Interviewer: The target is a YbaK/aminoacyl-tRNA synthetase-associated domain-containing protein from Oscillatoriophycideae.

Target sequence: MSINLNAATPATEKIISLLDSNNIDYRRIHHPECRTSEESAKARAEGSGGFVIGAKAILMKVERKEVGTEFHVFVLPGNKQINSKILKKSLKNQLDDFSRFRFATAEEMAEQTDGLIPGTMPPFGRPIFENLVHLFIDSYLLDHEVLGFNAACLTQSLIVSTQDYIKVAYPTNLFAFSN

Starting minibinder: SRAFDEVLDALLTLHRETRRRYRDSEGTASGGERAELASYIRELKAAIEELFATGDVPYNRAFARRMRPRVYR

Co-folded model of the target and the binder:
């Protein structure tokens, strides 16, 4: 069954519950459908009264020789791109059985997130998505006091302090992997 | 992990507070004062990176097998 991505999804509600249960201040922005980082940034700026850097979530497929295939979440500022060379070097150093990695396909993302698409992916793994055990945060997020990100649908965003986001996202590692 | 969480919280708090001071000092503080704040911000960022590089991340035992982060409780 496909989900309605133009309204709050079950993942949206899980994220809100996580923030509420941790007594985190957030601003929930309702906006027209946004599919790109640029559209989301504009909608968030209009809803919050000023520019807020996006925290974009990239799902990566990682092949490990002993473990097999894993999917990991990589979170970075919306104005940056993953540096594949840096990330490859870092993963090789962190994992002795590392083989290769690539971006997850849209089909793979939907399977791992119960129907989400790239433009709706929020920057969370567990407990929002139980199969996404590892989340990595680009240390360039620390250059920003607040972050805006997708609330697991096309029409809602959340504004959260960087400090609070990092604490609840609880990353496996935090290091520089963007340019 | 409790020690890790406490250190992380302290570093994030100091980083946020120092960045706020830097932002709020624009136009009122000397260039030297602002340079010191910027330097401290960079040091705090590096400390947060170091915490993750050396600390134990409690819920990912299998992923951390080669990372060898310290175990904190």
């Amino acid at each position: 069954m496909s989900i309605n991505l133009n309204a709050a999804t079950p993942a949206t509600e899980k994220i809100i519950s996580l923030l509420d249960s941790n007594n985190i201040d957030y601003r929930r922005i309702h906006h027209p459908e946004c599919r790109t980082s640029e559209e989301s940034a504009k909608a968030r700026a209009e809803g919050s009264g000023g520019f807020v850097i996006g925290a974009k979530a990239i799902l990566m497929k990682v092949e490990r020789k002993e473990v097999g295939t894993e999917f990991h979440v990589f979170v970075l500022p919306g104005n940056k791109q993953i540096n594949s060379k840096i990330l490859k070097k870092s993963l090789k150093n962190q994992l002795d059985d590392f083989s290769r990695f690539r971006f997850a396909t849209a089909e793979e993302m939907a399977e791992q997130t119960d129907g989400l698409i790239p433009g709706t992916m929020p920057p969370f793994g567990r407990p929002i998505f139980e199969n996404l055990v590892h989340l990595f945060i680009d240390s360039y997020l620390l250059d920003h006091e607040v972050l805006g990100f997708n609330a697991a649908c096309l029409t809602q965003s959340l504004i959260v302090s960087t400090q609070d986001y990092i604490k609840v996202a609880y990353p496996t590692n935090l290091f520089a992997f963007s340019n | 992990s409790r020690a890790f969480d406490e250190v992380l919280d302290a570093l994030l708090t100091l980083h946020r507070e120092t960045r706020r001071r830097y932002r709020d000092s624009e136009g009122t503080a000397s260039g030297g004062e602002r340079a010191e704040l910027a330097s401290y911000i960079r040091e705090l960022k590096a400390a947060i990176e170091e915490l993750f590089a050396t600390g134990d991340v409690p819920y990912n035992r299998a992923f951390a097998r080669r990372m060898r982060p310290r175990v904190y409780r």

Designer: All structures and effects on binding here are computational predictions, not measurements.

Interviewer: The first trial changes the binder's aspartate 9 to arginine, leucine 12 to methionine and asparagine 60 to glutamate. Is predicted binding worse or better?

Designer: Neither, so the start remains the current lead. On the first helix, position 9 gives up its salt bridge to target Lys167, while Met12 keeps leucine's packing against target Gln163 and Ile166. Glu60 has no stable partner. New salt bridges elsewhere may offset the loss.

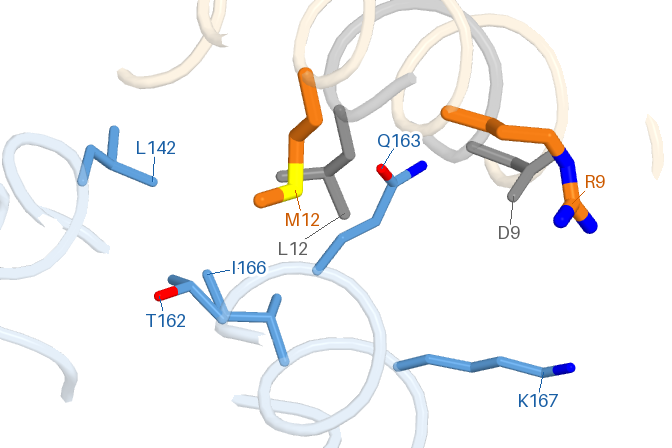
Leucine 12 to methionine and aspartate 9 to arginine near target Gln163, Ile166 and Lys167, with old side chains gray, new ones orange and target residues blue. Here and below, any dashes link polar atoms that lie close in one sampled model; the text goes by what most predictions agree on, which may be fewer bonds.

Interviewer: With arginine 19 to aspartate, glutamate 49 to phenylalanine and arginine 66 to leucine, is the variant a poorer binder?

Designer: Yes, it is predicted to be poorer. Asp19 loses arginine's hydrogen bond to the target's Asp143 backbone and puts negative charge near acidic residues. On the second helix, Phe49 leaves target Ser139 for Phe175. Position 66 stays uninvolved.

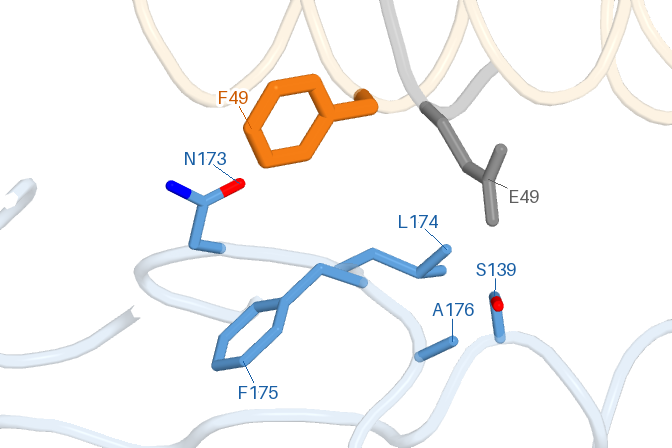
Glutamate 49 to phenylalanine near target Ser139 and Phe175.

Interviewer: What comes of arginine 20 to tyrosine with glutamate 49 to aspartate?

Designer: A large predicted reduction, with no reliable placement of the binder. Arg20 only grazed target Glu145, while Glu49 hydrogen-bonded to target Ser139. Aspartate may be too short there, but either replacement could be responsible.

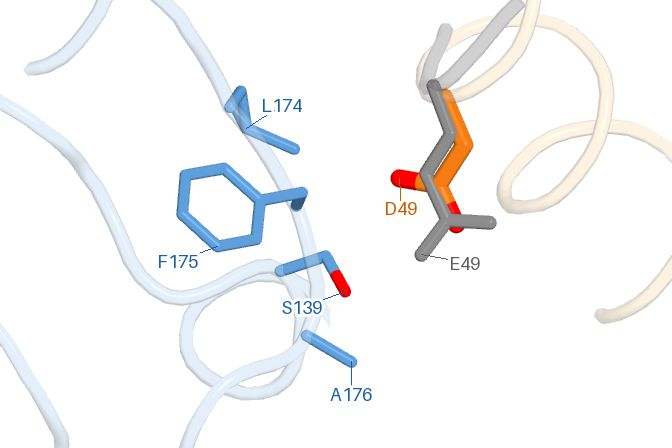
Glutamate 49 to aspartate near target Ser139.

Interviewer: Do isoleucine 48 to valine, phenylalanine 52 to aspartate and asparagine 60 to serine enhance affinity?

Designer: No, predicted affinity falls sharply and the docking becomes uncertain. Ile48 lay against target Leu142 and Leu174, and Phe52 against target Pro171, Asn173 and Leu174. Less bulk and a new charge probably suit this largely nonpolar patch badly. Asn60 was marginal.

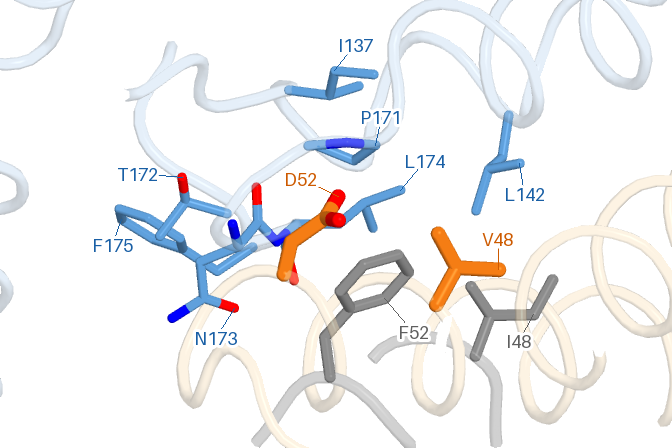
Phenylalanine 52 to aspartate and isoleucine 48 to valine, overlaid on the earlier pose near target Leu142, Pro171 and Leu174.

Interviewer: Is binding worse or better with valine 57 to isoleucine, proline 58 to tyrosine and alanine 62 to arginine?

Designer: Essentially unchanged in the prediction, so the current lead stays. These sit on the third helix. Position 57 loses its packing on target Thr172, and Tyr58 and Arg62 merely brush the target, suggesting that these positions contribute little.

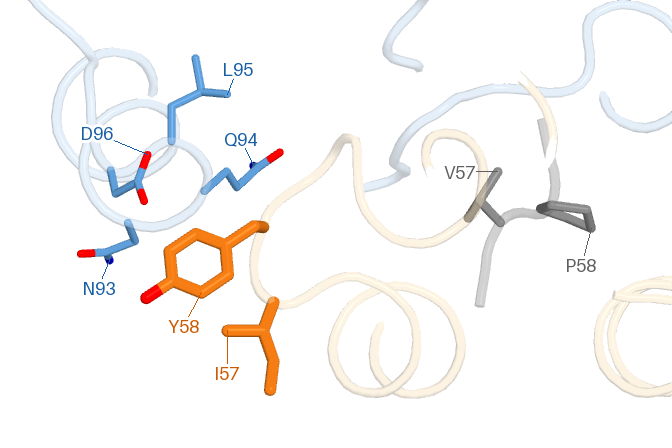
Proline 58 to tyrosine and valine 57 to isoleucine near target Gln94 and Leu95, with the old binder overlaid on the new pose.

Interviewer: Do glutamate 49 to isoleucine and phenylalanine 52 to tyrosine make a poorer binder?

Designer: No, a better one by prediction, and both enter the current lead. Ile49 rests on target Ser139 without glutamate's hydrogen bond, and Tyr52 keeps the ring against target Pro171, Asn173 and Leu174. The binder shifts, and removing a charge beside that patch may help, though the contacts don't single out a cause.

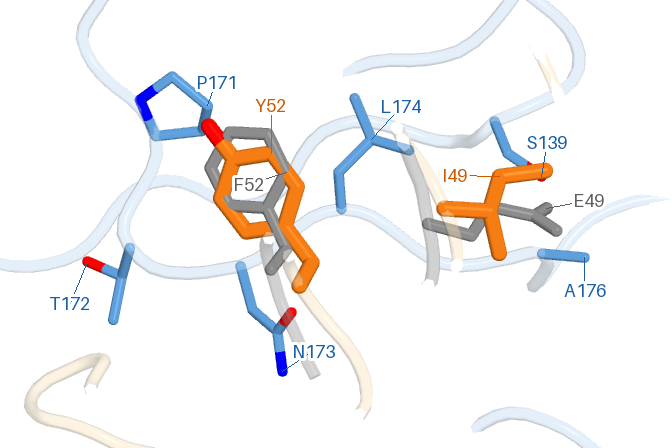
Phenylalanine 52 to tyrosine and glutamate 49 to isoleucine near target Ser139, Pro171 and Leu174.

Interviewer: What is the outcome of arginine 16 to aspartate, isoleucine 49 to methionine and tyrosine 59 to leucine?

Designer: No meaningful predicted shift, so they aren't kept. Asp16 trades a salt bridge with target Asp164 for a hydrogen bond to target Gln163, and Met49 still covers target Ser139. Leu59 abandons tyrosine's broad contact around target Leu95, His134 and Phe136, which therefore looks dispensable.

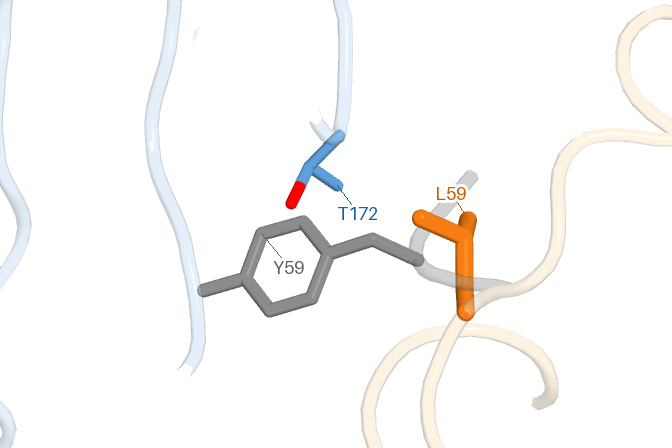
Tyrosine 59 to leucine near target Thr172, with the old binder overlaid on the new pose.

Interviewer: Does affinity rise with aspartate 5 to alanine, histidine 15 to tyrosine and arginine 19 to methionine?

Designer: No, computed affinity is greatly diminished. Ala5 loses the hydrogen bond to target Tyr170, and Met19 the one to the target's Asp143 backbone. Tyr15 swaps a bond to target Gln163 for one to the target's Leu142 backbone, apparently without making up for those losses.

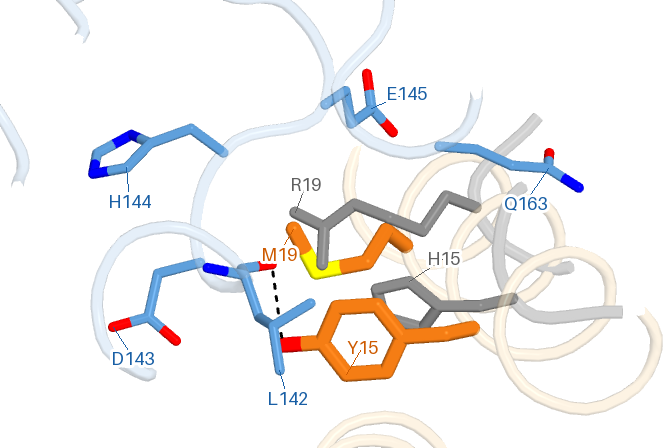
Arginine 19 to methionine and histidine 15 to tyrosine near target Leu142, Asp143 and Glu145.

Interviewer: Is binding worse or better with leucine 12 to proline and tyrosine 52 to aspartate?

Designer: Far worse in the prediction, with no dependable bound arrangement. Proline tends to break helices, and here it displaces the leucine lying against target Gln163, Ile166 and Lys167. Aspartate again removes the ring beside target Leu174. Either could be damaging.

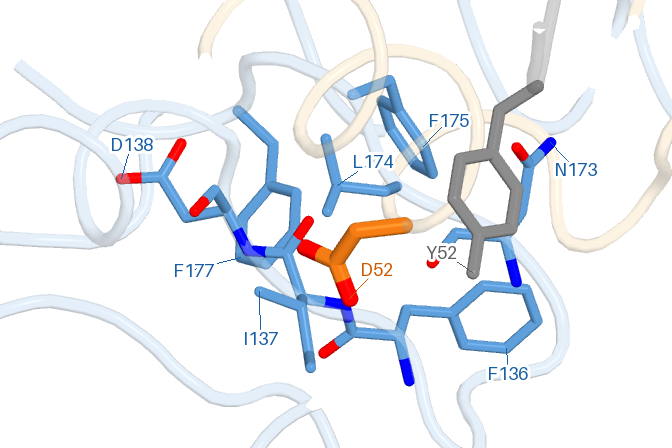
Tyrosine 52 to aspartate, overlaid on the earlier pose near target Asn173 and Leu174.

Interviewer: Do histidine 15 to methionine, lysine 45 to tyrosine and arginine 61 to asparagine give a poorer binder?

Designer: Yes, much poorer as modelled, and its position is unresolved. His15 and Lys45 both touched target Leu142, with His15 bonding to target Gln163 and Lys45 pairing with target Asp143. Arg61 bonded to the backbone at target Asn93 and Gln94. Disturbing these polar links together may be too much.

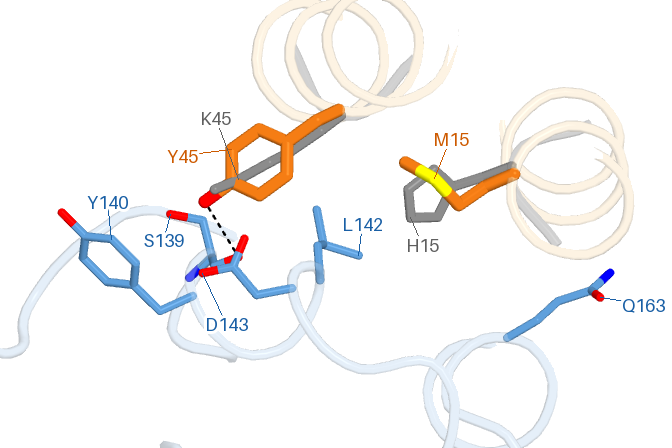
Lysine 45 to tyrosine and histidine 15 to methionine near target Leu142, Asp143 and Gln163.

Interviewer: What follows from leucine 12 to glutamine and arginine 23 to glutamine?

Designer: A reduction in predicted binding. Gln12 still meets target Gln163 and Ile166, but brings a polar group to a spot that probably prefers hydrocarbon. Neutral Gln23 cannot keep arginine's salt bridge to target Glu145.

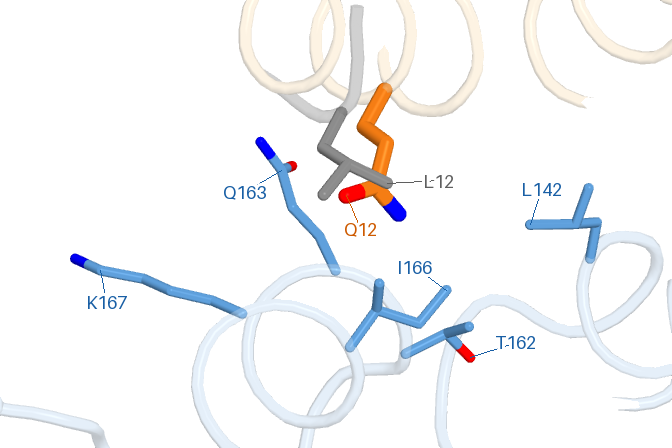
Leucine 12 to glutamine near target Gln163, Ile166 and Lys167.

Interviewer: Is affinity enhanced by arginine 16 to asparagine and isoleucine 48 to asparagine?

Designer: No, it is predicted to diminish. Asn16 hydrogen-bonds to target Gln163, as aspartate did in a variant that held level. That points tentatively to Asn48, which scarcely reaches target Leu142 where isoleucine made nonpolar contact. The shifted binder also loses target Tyr170.

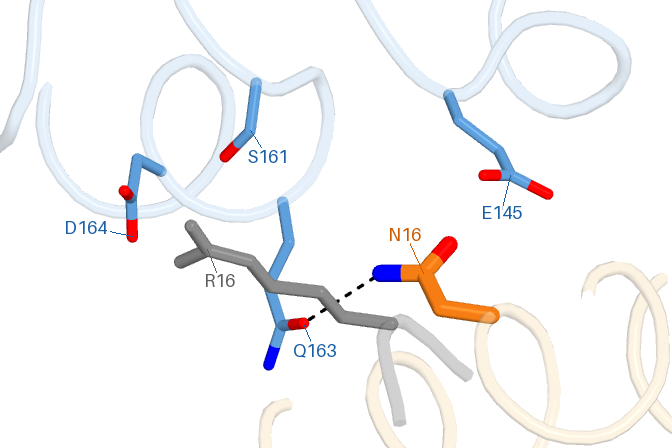
Arginine 16 to asparagine near target Gln163 and Asp164.

Interviewer: Is binding worse or better with arginine 19 to lysine and tyrosine 52 to methionine?

Designer: Much worse, as computed. Lys19 still bonds to the target backbone, at Leu142 and Asp143, and Met52 touches the same residues as tyrosine. These contacts don't explain so large a drop, though the binder moves and its Asp5 lets go of target Tyr170.

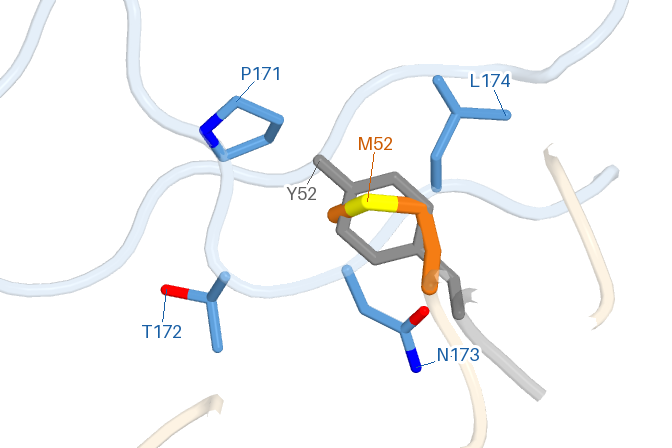
Tyrosine 52 to methionine near target Pro171, Asn173 and Leu174.

Interviewer: With aspartate 9 to asparagine and arginine 20 to proline, is the binder poorer?

Designer: Yes, the prediction is poorer. Asn9 loses the salt bridge to target Lys167, although an earlier variant tolerated that loss. Position 20 only skims target Glu145 either way, but proline may strain the first helix.

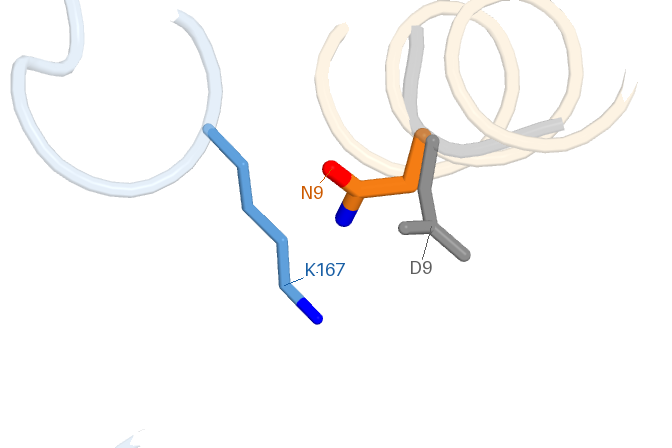
Aspartate 9 to asparagine near target Lys167.

Interviewer: What results from leucine 12 to phenylalanine and arginine 23 to histidine?

Designer: A steep predicted reduction. Phe12 reaches target Leu142 instead of Lys167, and its bulk may force the accompanying shift, which costs the binder's Arg16 its salt bridge. His23 no longer holds target Glu145.

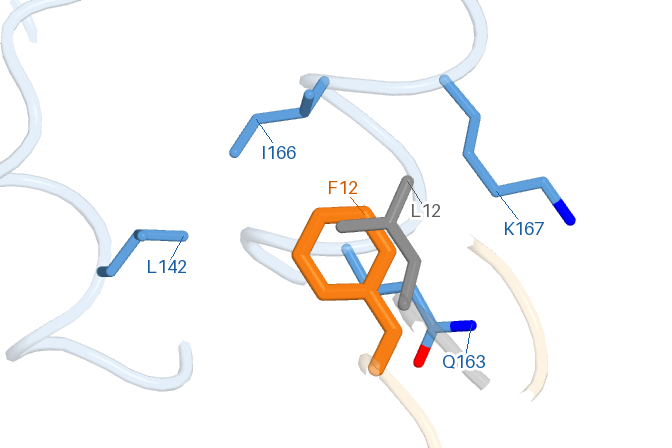
Leucine 12 to phenylalanine near target Leu142, Gln163 and Ile166.

Interviewer: Do aspartate 5 to glycine, aspartate 9 to asparagine and tyrosine 52 to histidine enhance affinity?

Designer: No, expected affinity is lower. Gly5 cannot keep the hydrogen bond to target Tyr170, Asn9 again gives up the pairing with target Lys167, and the smaller His52 ring misses target Pro171. Each may contribute.

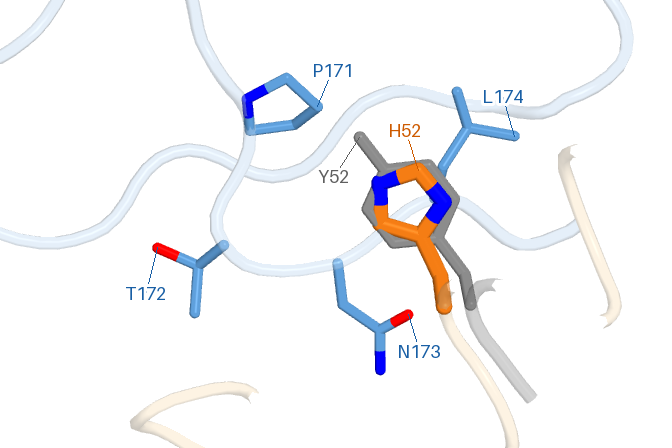
Tyrosine 52 to histidine near target Pro171, Asn173 and Leu174.

Interviewer: Is binding worse or better with histidine 15 to tyrosine, arginine 16 to tyrosine and arginine 21 to leucine?

Designer: Better in the prediction, and all three join the current lead. Tyr15 packs against target Leu142 and bonds to its backbone. Tyr16 gives up the salt bridge to target Asp164, but bonds to the target backbone at Leu142 and His144 and lies against target Glu145, Thr162 and Gln163. Position 21 stays out of contact. Tyrosine plausibly suits this site by offering both a broad ring and a hydroxyl. Tyr15 also appeared in a much weaker predicted binder, so it is no guarantee alone.

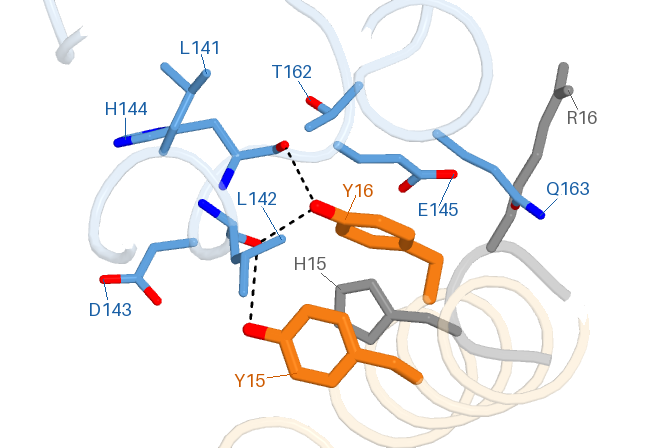
Arginine 16 to tyrosine and histidine 15 to tyrosine near target Leu142, His144, Glu145 and Gln163.

Interviewer: Do tyrosine 40 to alanine and asparagine 60 to leucine make a poorer binder?

Designer: No, the modelled binding is better, and both are kept. Position 40, on the second helix, has no lasting target contact before or after, and Leu60 drops asparagine's contact with target Thr172. The binder shifts, but the contacts leave the gain unexplained.

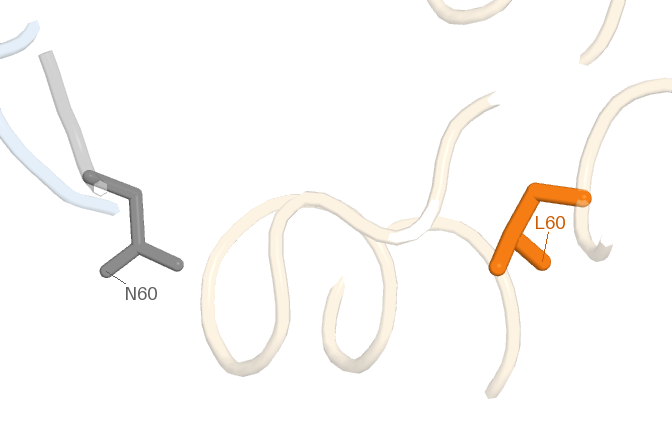
Asparagine 60 to leucine, with the old binder overlaid on the new pose and no target residue close enough to draw.

Interviewer: Which design is best overall?

Designer: That last one, predicted to bind far better than the start, with a confidently modelled interface.

Its sequence is: SRAFDEVLDALLTLYYETRRLYRDSEGTASGGERAELASAIRELKAAIIELYATGDVPYLRAFARRMRPRVYR

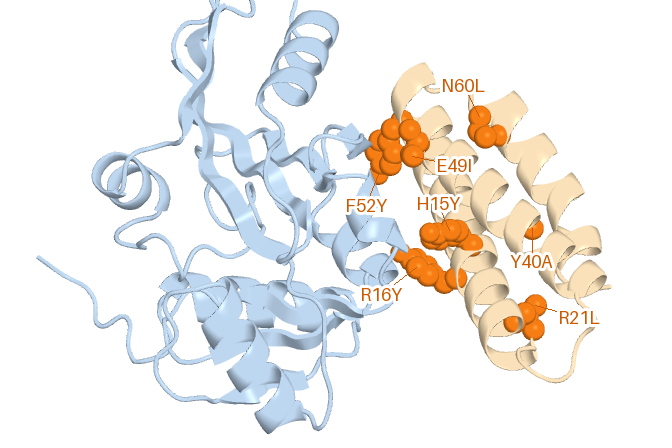
The final complex, with the target pale blue, the binder pale orange and side chains that differ from the start as orange spheres.

Interviewer: What does this target want from a binder?

Designer: The predictions favor an interface carried by the first two helices, though replacements always came in groups, so individual preferences are inferred. At its center are the binder's Tyr15 and Tyr16, packing on target Leu142 and bonding to nearby backbone. Leucine, or perhaps methionine, suits position 12 against target Ile166. On the second helix, they favor isoleucine at 48 against target Leu142, a nonpolar chain at 49 such as isoleucine on target Ser139, and tyrosine or phenylalanine at 52 over target Pro171 and Leu174.

Around that core, the binder's Arg19, Arg20, Arg23 and Lys45 meet the target's acidic Asp143 and Glu145. Its Asp5 hydrogen-bonds to target Tyr170, and its Asp9 and Thr13 to target Gln163. The third helix seems to need no steady contact.

The predictions argue against proline in the first helix, polar or aromatic residues at 12, smaller side chains at 48, aspartate, methionine or histidine at 52, and giving up Asp5, Arg19 or Arg23.